Q: The target is a DUF4351 domain-containing protein from Pseudomonadota: MLAERVQIWVKPWIEQGLLQGRREGASLLLCTLLRRRFGDLPEWADARLNAADEAQLGHWADRVLDAPTLDAVFAAPPQGEAGA

The starting antibody Fv, numbered sequentially along each chain, is: VH: QVQLTESGPGLVAPSQSLSITCTVSGFSLTDESIHWVRQPPGKGLEWLVVILPDDAPYYNSALKSRLSISKDNSKSQVFLKMNSLQTDDTAMYYCARGHDMDYWGQGTTLTVSS VL: DIELTQSPATLSVTPGDSVSLSCRASQSVRKSLHWYQQKSHESPRLLIKYASELMSGIPSRFSGSGSGTDFTLSINSVETEDFGMYFCQQGKSFPYTFGGGTKLEIK

Modelled complex:
Amino acid sequence: MLAERVQIWVKPWIEQGLLQGRREGASLLLCTLLRRRFGDLPEWADARLNAADEAQLGHWADRVLDAPTLDAVFAAPPQGEAGA
Amino acid sequence: QVQLTESGPGLVAPSQSLSITCTVSGFSLTDESIHWVRQPPGKGLEWLVVILPDDAPYYNSALKSRLSISKDNSKSQVFLKMNSLQTDDTAMYYCARGHDMDYWGQGTTLTVSS
Amino acid sequence: DIELTQSPATLSVTPGDSVSLSCRASQSVRKSLHWYQQKSHESPRLLIKYASELMSGIPSRFSGSGSGTDFTLSINSVETEDFGMYFCQQGKSFPYTFGGGTKLEIK
């Protein structure tokens, strides 16, 4: 049936859109917090926020409150911690 | 107290490779980036490369084919390698801390001469 | 690459004079413009970050202003210790770039 074929093609695209929306929302929130703490962000920081997955954004969000500098927010995760 | 100290060979022949080390104290390389900047005698400053806390490098594209950066977090050392040296690579080489480049080493002189 | 053009190249003054140093960017760097002082045989010293934030330990006679493409470093009542080179640096985009410098020298 045509309706069933459309659902098969559209379902994965809808699921990807929901995951992307959660990631984009997390990225936007973290960007806002970084700007409030550290001011204008350099392009490399914006690019990292835009490219990161949700796990990586979560790691940086854990650091944004305590880090003394912008660079320290983006510190490497401890050994053994896997990004999603 | 934050300190950065560069060390290198001083004099190198053309076409050879440079290896210089930035040794840091008073902060962790897992928390701060390190930049390399050079200054030819009597001239201005040229940014070369940065290594971020997660080891990601960003190179000045004009020099990228000749540059390599790495670090050893446990030794608090950052390593810069530059290949195919020419006389116009003669300069003072500095390392500097963080996005702001707020602390600089004293620099190490490289002379490229036959 | 973002070019930074500093003017004048040399500024000859008498201690006590007030001066302004200009830095112009080839494209907007918003507020990501930093000022350094370099005295003879020394490393650069960060004076001002983000156009106007005075670094700890820098005398209040130094101030910065500007946004976008046009920036100014001002020194109110130059002292003898202020003579040397001044560089602007943009931190918005890699590669980071420096201006050609302004030499502040005694008249």

A: All the structures and binding outcomes here are computed predictions, not measurements.

Q: With H: and L: marking the heavy and light chains, and target residues unprefixed, the first variant is H:E32->Y with L:L54->S. H:E32 touches and hydrogen-bonds to T69, close to D71, while L:L54 has no steady contact. Does the pair weaken or strengthen binding?

A: It strengthens predicted binding, so this variant becomes the parent, the design that further mutations build on. H:Y32 rests against T69 without the hydrogen bond, and L:S54 makes no steady contact. Removing a negative charge beside D71 probably helps, though neither mutation is tested alone.

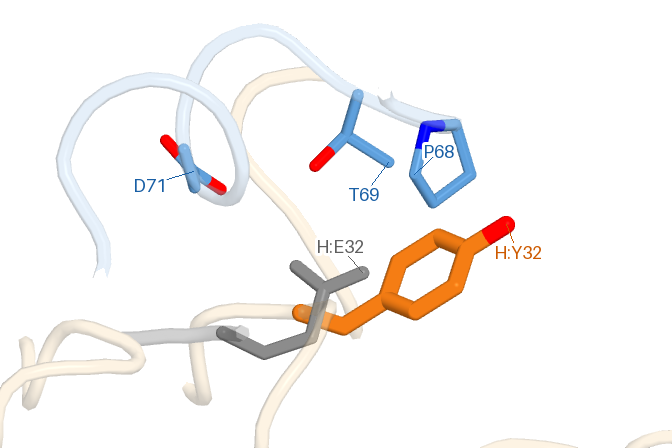
H:E32->Y near P68, T69 and D71, with the old side chain gray, the new one orange and target residues blue. In every panel, a dashed line is a polar contact in that particular model; the discussion ignores those that don't recur across predictions.

Q: H:S33 hydrogen-bonds to D71 through both backbone and side chain, and H:P53 lies against that same aspartate. Characterise the outcome of H:S33->F with H:P53->I.

A: Greatly impaired binding is predicted. H:F33 keeps the backbone bond and reaches W44, while H:I53 meets A75 and A76. W44 now touches H:H99 instead of H:L52. The two larger side chains together may disturb the fit, but their effects can't be separated.

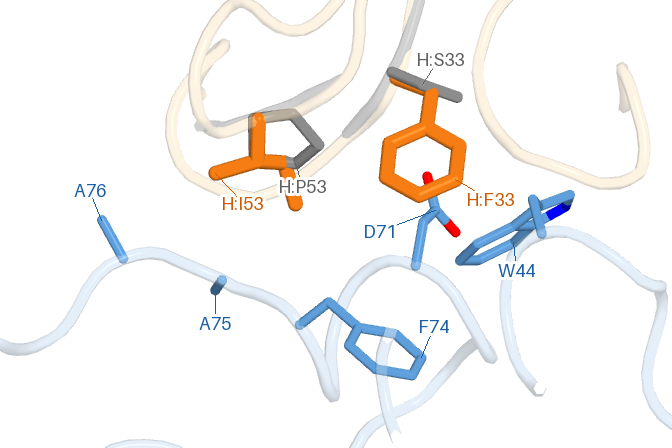
H:S33->F and H:P53->I near W44, D71, A75 and A76, with the old binder laid onto the new pose.

Q: How would binding shift with H:P53->I and L:F94->L? The proline touches D71, and the phenylalanine leans on W44.

A: It would likely weaken sharply, and no reliable bound arrangement emerges. Both variants with H:I53 fare badly, hinting that proline's constrained backbone helps shape CDR-H2.

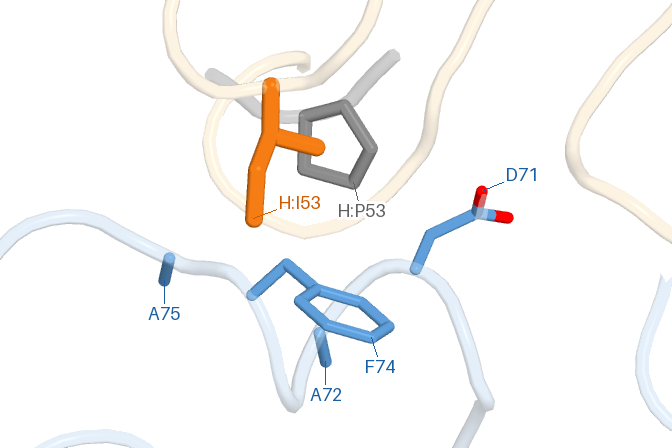
H:P53->I beside D71, A72, F74 and A75.

Q: H:L52 and L:F94 both sit against W44. Would H:L52->T with L:F94->L hurt how the antibody sticks?

A: Yes, it's predicted to hurt badly, leaving the complex too uncertain to read contacts from. Shrinking two neighbours of the tryptophan at once may leave its broad ring poorly covered.

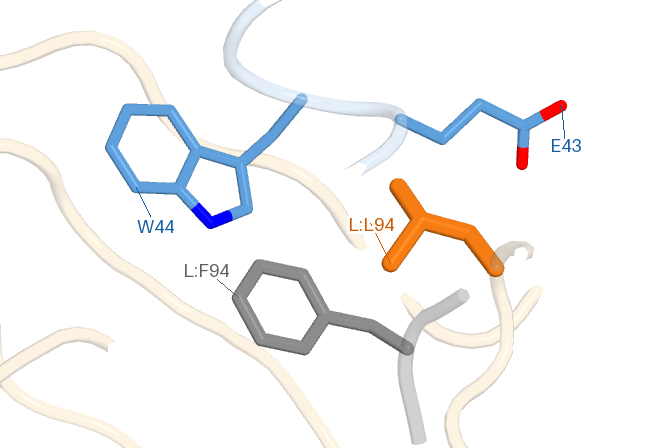
L:F94->L beside E43 and W44.

Q: Near H:L52's contact with W44, H:D54 forms a salt bridge with R48 and touches A75. Does H:L52->Q with H:D54->E weaken or strengthen binding?

A: It weakens predicted binding greatly, and the antibody can't be placed with confidence. Glutamine brings a polar amide to a hydrophobic contact, while glutamate keeps the charge but holds it farther out. Either could be responsible.

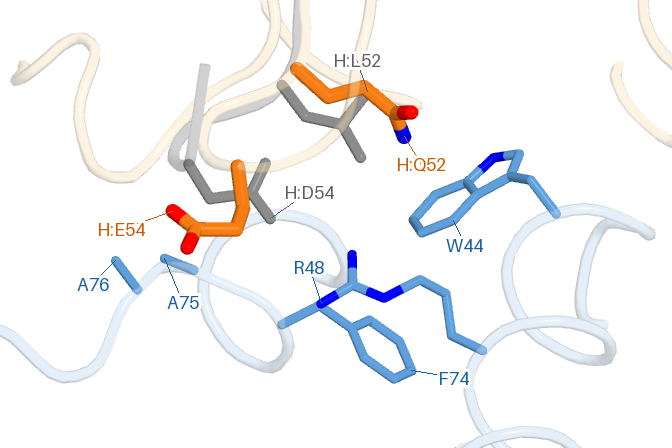
H:L52->Q and H:D54->E near W44, R48 and A75.

Q: H:G98 only grazes D71, as L:G91 does P42. Characterise the outcome of H:G98->F with L:G91->V.

A: Essentially unchanged binding is predicted, so the parent stays. H:F98 finds no steady partner, and L:V91 still just brushes P42. Elsewhere, H:P53 meets A72 and L:S93 settles against E43, but H:S33 and H:H99 lose their backbone bonds to D71, H:H99 leaves P42, and L:R30 nears the similarly charged R35. The gains and losses may cancel.

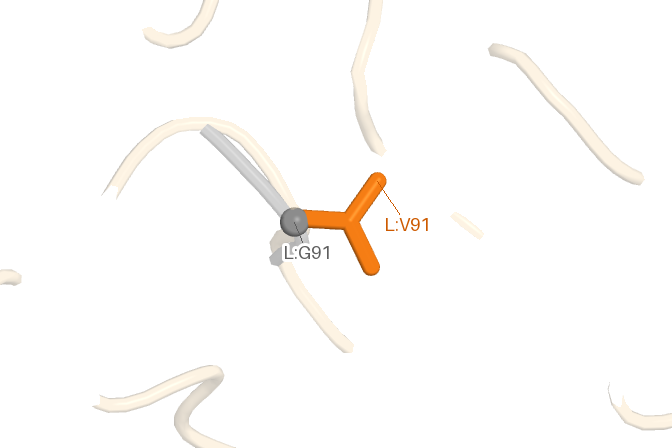
L:G91->V, with no target residue close enough to be drawn.

Q: H:D31 touches P68 and makes a backbone hydrogen bond to T69, while H:S33 bonds to D71. How would binding shift with H:D31->E and H:S33->V?

A: It would likely weaken a great deal, with no trustworthy pose. Valine replaces the hydroxyl that bonds to D71 with a short, branched group that may offer nothing in return. The longer acid at H:31 could also contribute.

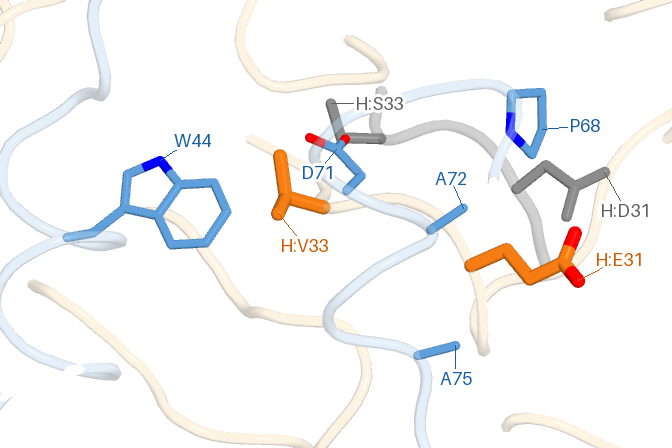
H:D31->E and H:S33->V near W44, P68, D71 and A72.

Q: Would H:D31->S with H:L52->F hurt? The aspartate contacts P68 and T69, and the leucine contacts W44.

A: Yes, it's predicted to hurt. H:S31 trades those contacts for a backbone-to-backbone bond with A72. H:F52 still touches W44, as H:H99 now does, but L:Y50 loses its hydrogen bond to the backbone of F38. That change in the other chain suggests the antibody sits a little differently, perhaps to accommodate the ring.

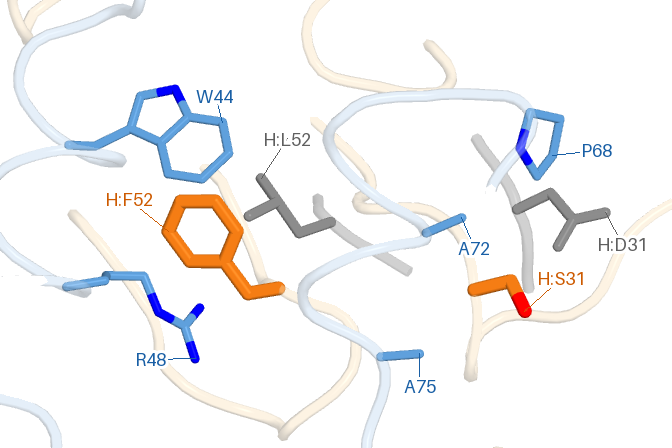
H:D31->S and H:L52->F near W44, R48, P68 and A72.

Q: H:D31 lies by P68 and T69, and H:Y32 rests on T69. Does H:D31->S with H:Y32->D weaken or strengthen binding?

A: It weakens modelled binding. H:S31 again bonds to A72's backbone. H:D32 hydrogen-bonds to T69 but puts a negative charge back beside D71. As with the original glutamate, the repulsion plausibly outweighs the bond.

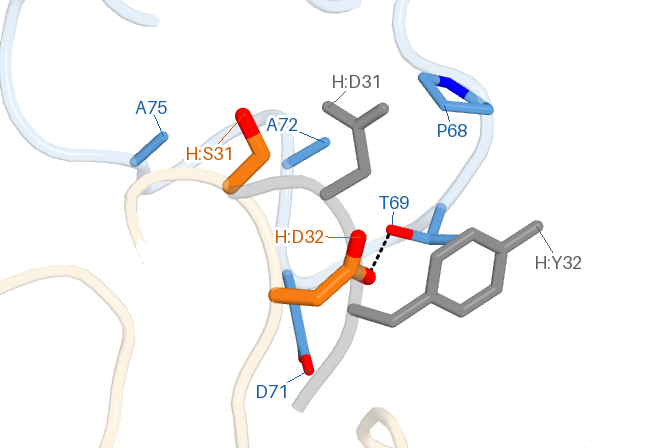
H:D31->S and H:Y32->D near P68, T69, D71 and A72.

Q: H:H99 nestles against P42 and L70 and makes a backbone bond to D71, which H:S33 also holds. Characterise the outcome of H:S33->G with H:H99->F.

A: Severely impaired binding is expected. Both backbone bonds survive, but H:G33 has no side chain to offer D71, and H:F99 keeps L70 while losing P42. The backbone bonds apparently need support from well-fitting side chains.

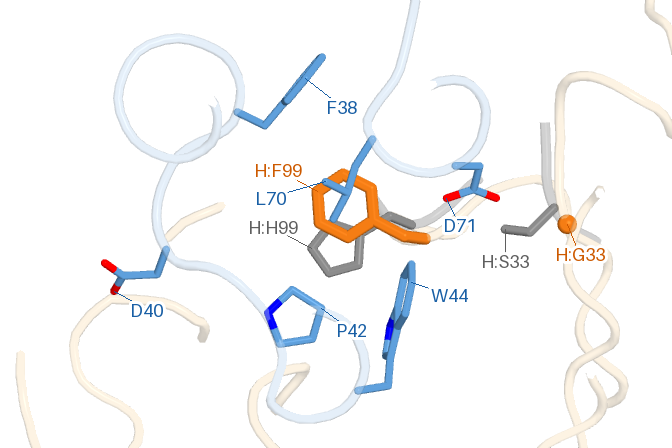
H:S33->G and H:H99->F near P42, W44, L70 and D71.

Q: How would binding shift with H:Y32->N and H:H99->R? The tyrosine touches T69, and the histidine contacts P42, L70 and D71.

A: It would likely become much weaker, and no dependable complex is predicted. A long, charged arginine may suit nonpolar P42 and L70 poorly, and asparagine offers T69 less surface than tyrosine does.

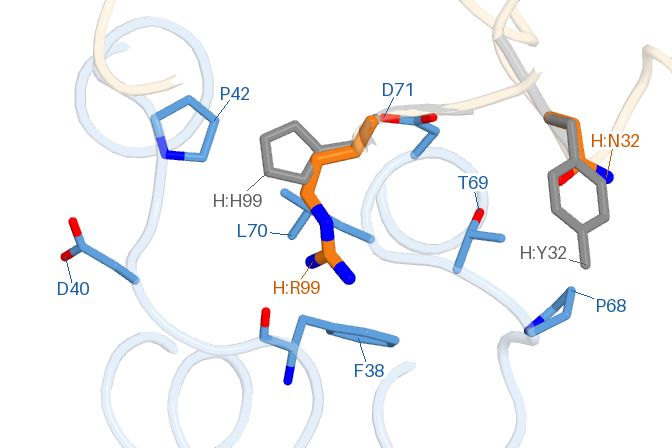
H:Y32->N and H:H99->R near P42, T69, L70 and D71, with the variant laid onto the parent's pose.

Q: L:K92 lies along E43, their backbones hydrogen-bonded, and H:L52 touches W44. Would H:L52->D with L:K92->Y hurt?

A: Yes, it's predicted to hurt severely, and the new contacts are unresolved. Burying a carboxylate against tryptophan would probably be costly, and losing lysine removes a positive charge from beside an acidic stretch of the target.

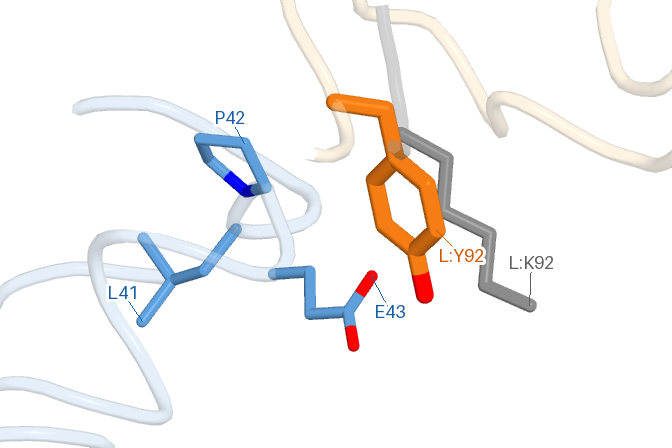
L:K92->Y beside L41, P42 and E43.

Q: L:R30 forms a salt bridge with D40 and bonds to L41's backbone, while L:Y96 only skims P42 and W44. Does L:R30->L with L:Y96->M weaken or strengthen binding?

A: It weakens it in the prediction. L:L30 still touches D40 but can make neither polar interaction, and L:M96 has no steady contact. L:K92 picks up a bond to L41's backbone. The lost salt bridge is a plausible cause, though it isn't isolated.

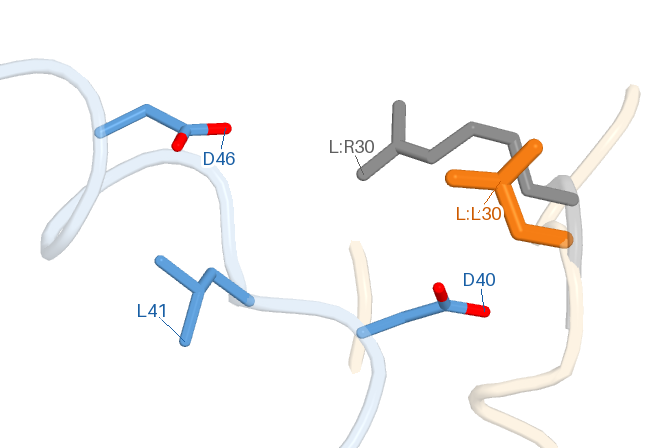
L:R30->L beside D40, L41 and D46.

Q: H:P53 sits against D71, and L:S32 hydrogen-bonds to D40. Characterise the outcome of H:P53->Y with L:S32->H.

A: Heavily impaired binding is predicted. H:Y53 spreads over W44, D71, F74 and A75, and L:H32 touches L41 and P42 while bonding to D40's backbone. However, H:S33 loses its hydrogen bonds to D71, and H:H99 gives up P42 as it gains W44 and another bond to D71. The added bulk seems to win contacts by displacing more useful ones.

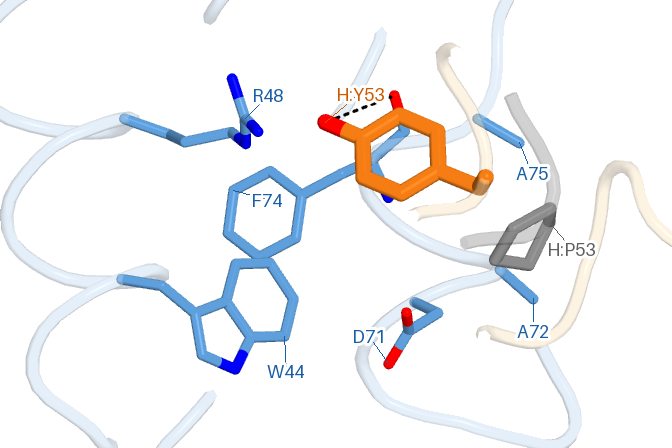
H:P53->Y near W44, D71, F74 and A75.

Q: How would binding shift with H:D31->S and L:K92->R? The aspartate contacts P68 and T69, and the lysine runs alongside E43.

A: It would probably not shift much, so the parent is kept. H:S31 makes backbone bonds to T69 and A72. L:R92 retains the E43 contacts, bonds to L41's backbone and forms salt bridges with E43 and D46, and L:R30 also reaches D46. These contacts don't explain the lack of gain, although surface salt bridges often add little because water competes for the charges.

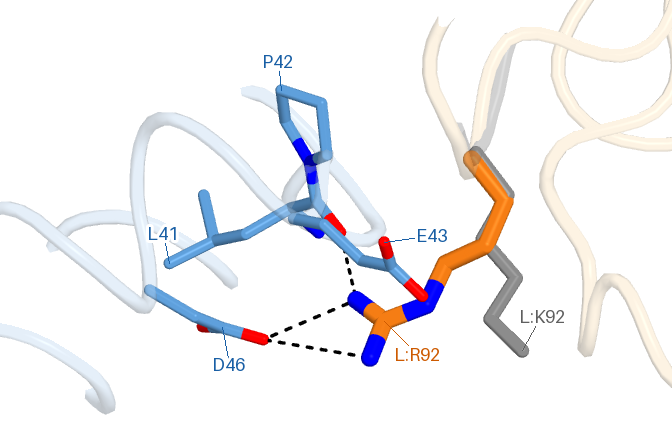
L:K92->R beside L41, P42, E43 and D46.

Q: With H:S33 bonded to D71 and H:L52 against W44, would H:S33->E plus H:L52->I hurt?

A: Yes, it's predicted to hurt a lot, and no convincing binding arrangement appears. Glutamate would put a negative charge next to D71, which probably repels it. Isoleucine remains hydrophobic, but it branches closer to the backbone and may fit W44 less well.

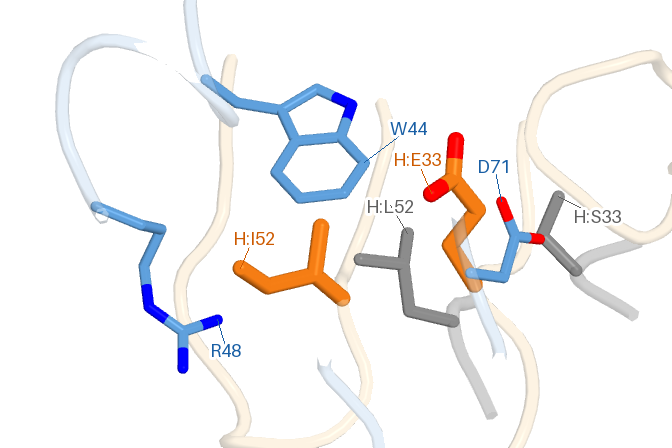
H:S33->E and H:L52->I near W44, R48 and D71.

Q: H:D54 pairs with R48 and touches A75, and L:Y96 lightly brushes P42 and W44. Does H:D54->W with L:Y96->M weaken or strengthen binding?

A: It weakens computed binding greatly, leaving the antibody's placement uncertain. The other variant with L:M96 suffers less, so suspicion falls on the bulky tryptophan, which cannot form the salt bridge to R48.

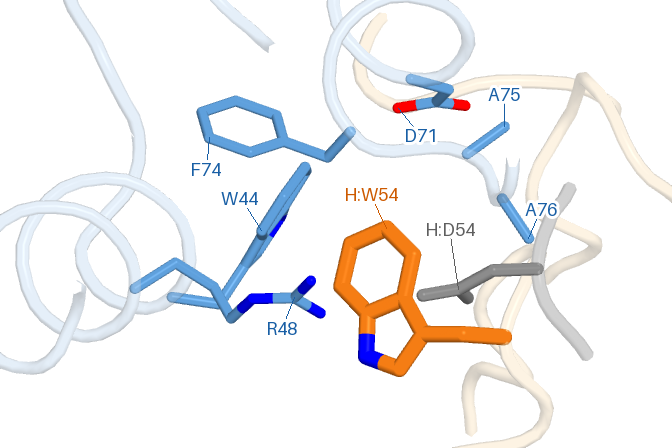
H:D54->W near W44, R48, A75 and A76.

Q: H:S33 holds D71 through its backbone and hydroxyl, and L:F94 rests on W44. Characterise the outcome of H:S33->F with L:F94->L.

A: Improved binding is predicted, and this variant becomes the parent. H:F33 keeps the backbone bond and lies against W44, D71 and F74, while L:L94 still touches W44. H:Y32 moves from T69 to D71, which H:P53 leaves, and L:Y50 and L:Y96 settle against G39 and P42 respectively. The new aromatic packing probably more than repays the lost hydroxyl.

Each mutation fares badly in earlier pairings, which suggests that H:P53->I and H:L52->T do the damage there, or that these two mutations need each other.

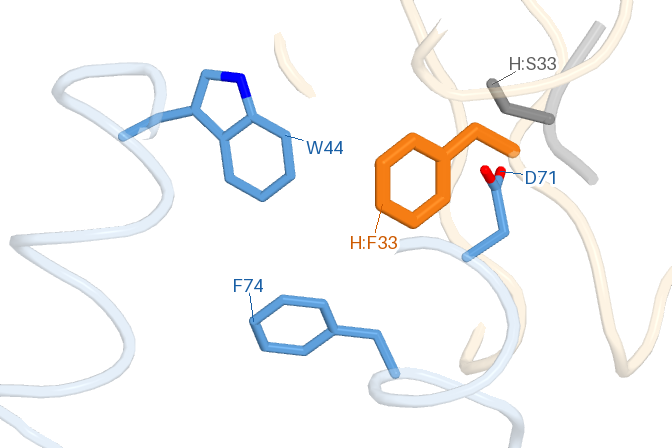
H:S33->F beside W44, D71 and F74.

Q: Which design comes out best overall?

A: That new parent, carrying H:E32->Y, H:S33->F, L:L54->S and L:F94->L. It is predicted to bind far better than the starting antibody, with moderate confidence in the modelled interface.

Its sequence is: VH: QVQLTESGPGLVAPSQSLSITCTVSGFSLTDYFIHWVRQPPGKGLEWLVVILPDDAPYYNSALKSRLSISKDNSKSQVFLKMNSLQTDDTAMYYCARGHDMDYWGQGTTLTVSS VL: DIELTQSPATLSVTPGDSVSLSCRASQSVRKSLHWYQQKSHESPRLLIKYASESMSGIPSRFSGSGSGTDFTLSINSVETEDFGMYFCQQGKSLPYTFGGGTKLEIK

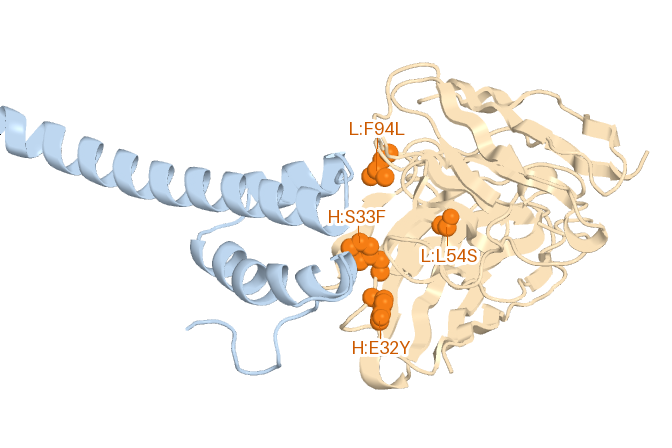
The final complex, with the target pale blue, the binder pale orange and side chains that differ from the start as orange spheres.

Q: What does this target want from a binder?

A: The predictions favor hydrophobic side chains around W44: phenylalanine at H:33 together with leucines at H:52 and L:94, supported by H:Y58 and a hydrogen bond from L:Y96. Around D71 they favor an uncharged tyrosine at H:32 and backbone bonds from H:F33 and H:H99, whose histidine also covers P42 and L70. Proline is preferred at H:53, by A75. Complementary charges complete the site, with H:D54 facing R48, L:R30 facing D40, and lysine or arginine at L:92 facing E43.

Because the mutations come in pairs, each single-position preference is an inference. With that caution, the predictions favor keeping those salt bridges and avoiding acids at H:32 and H:33, polar residues at H:52, bulky ones at H:53, and replacements for H:H99.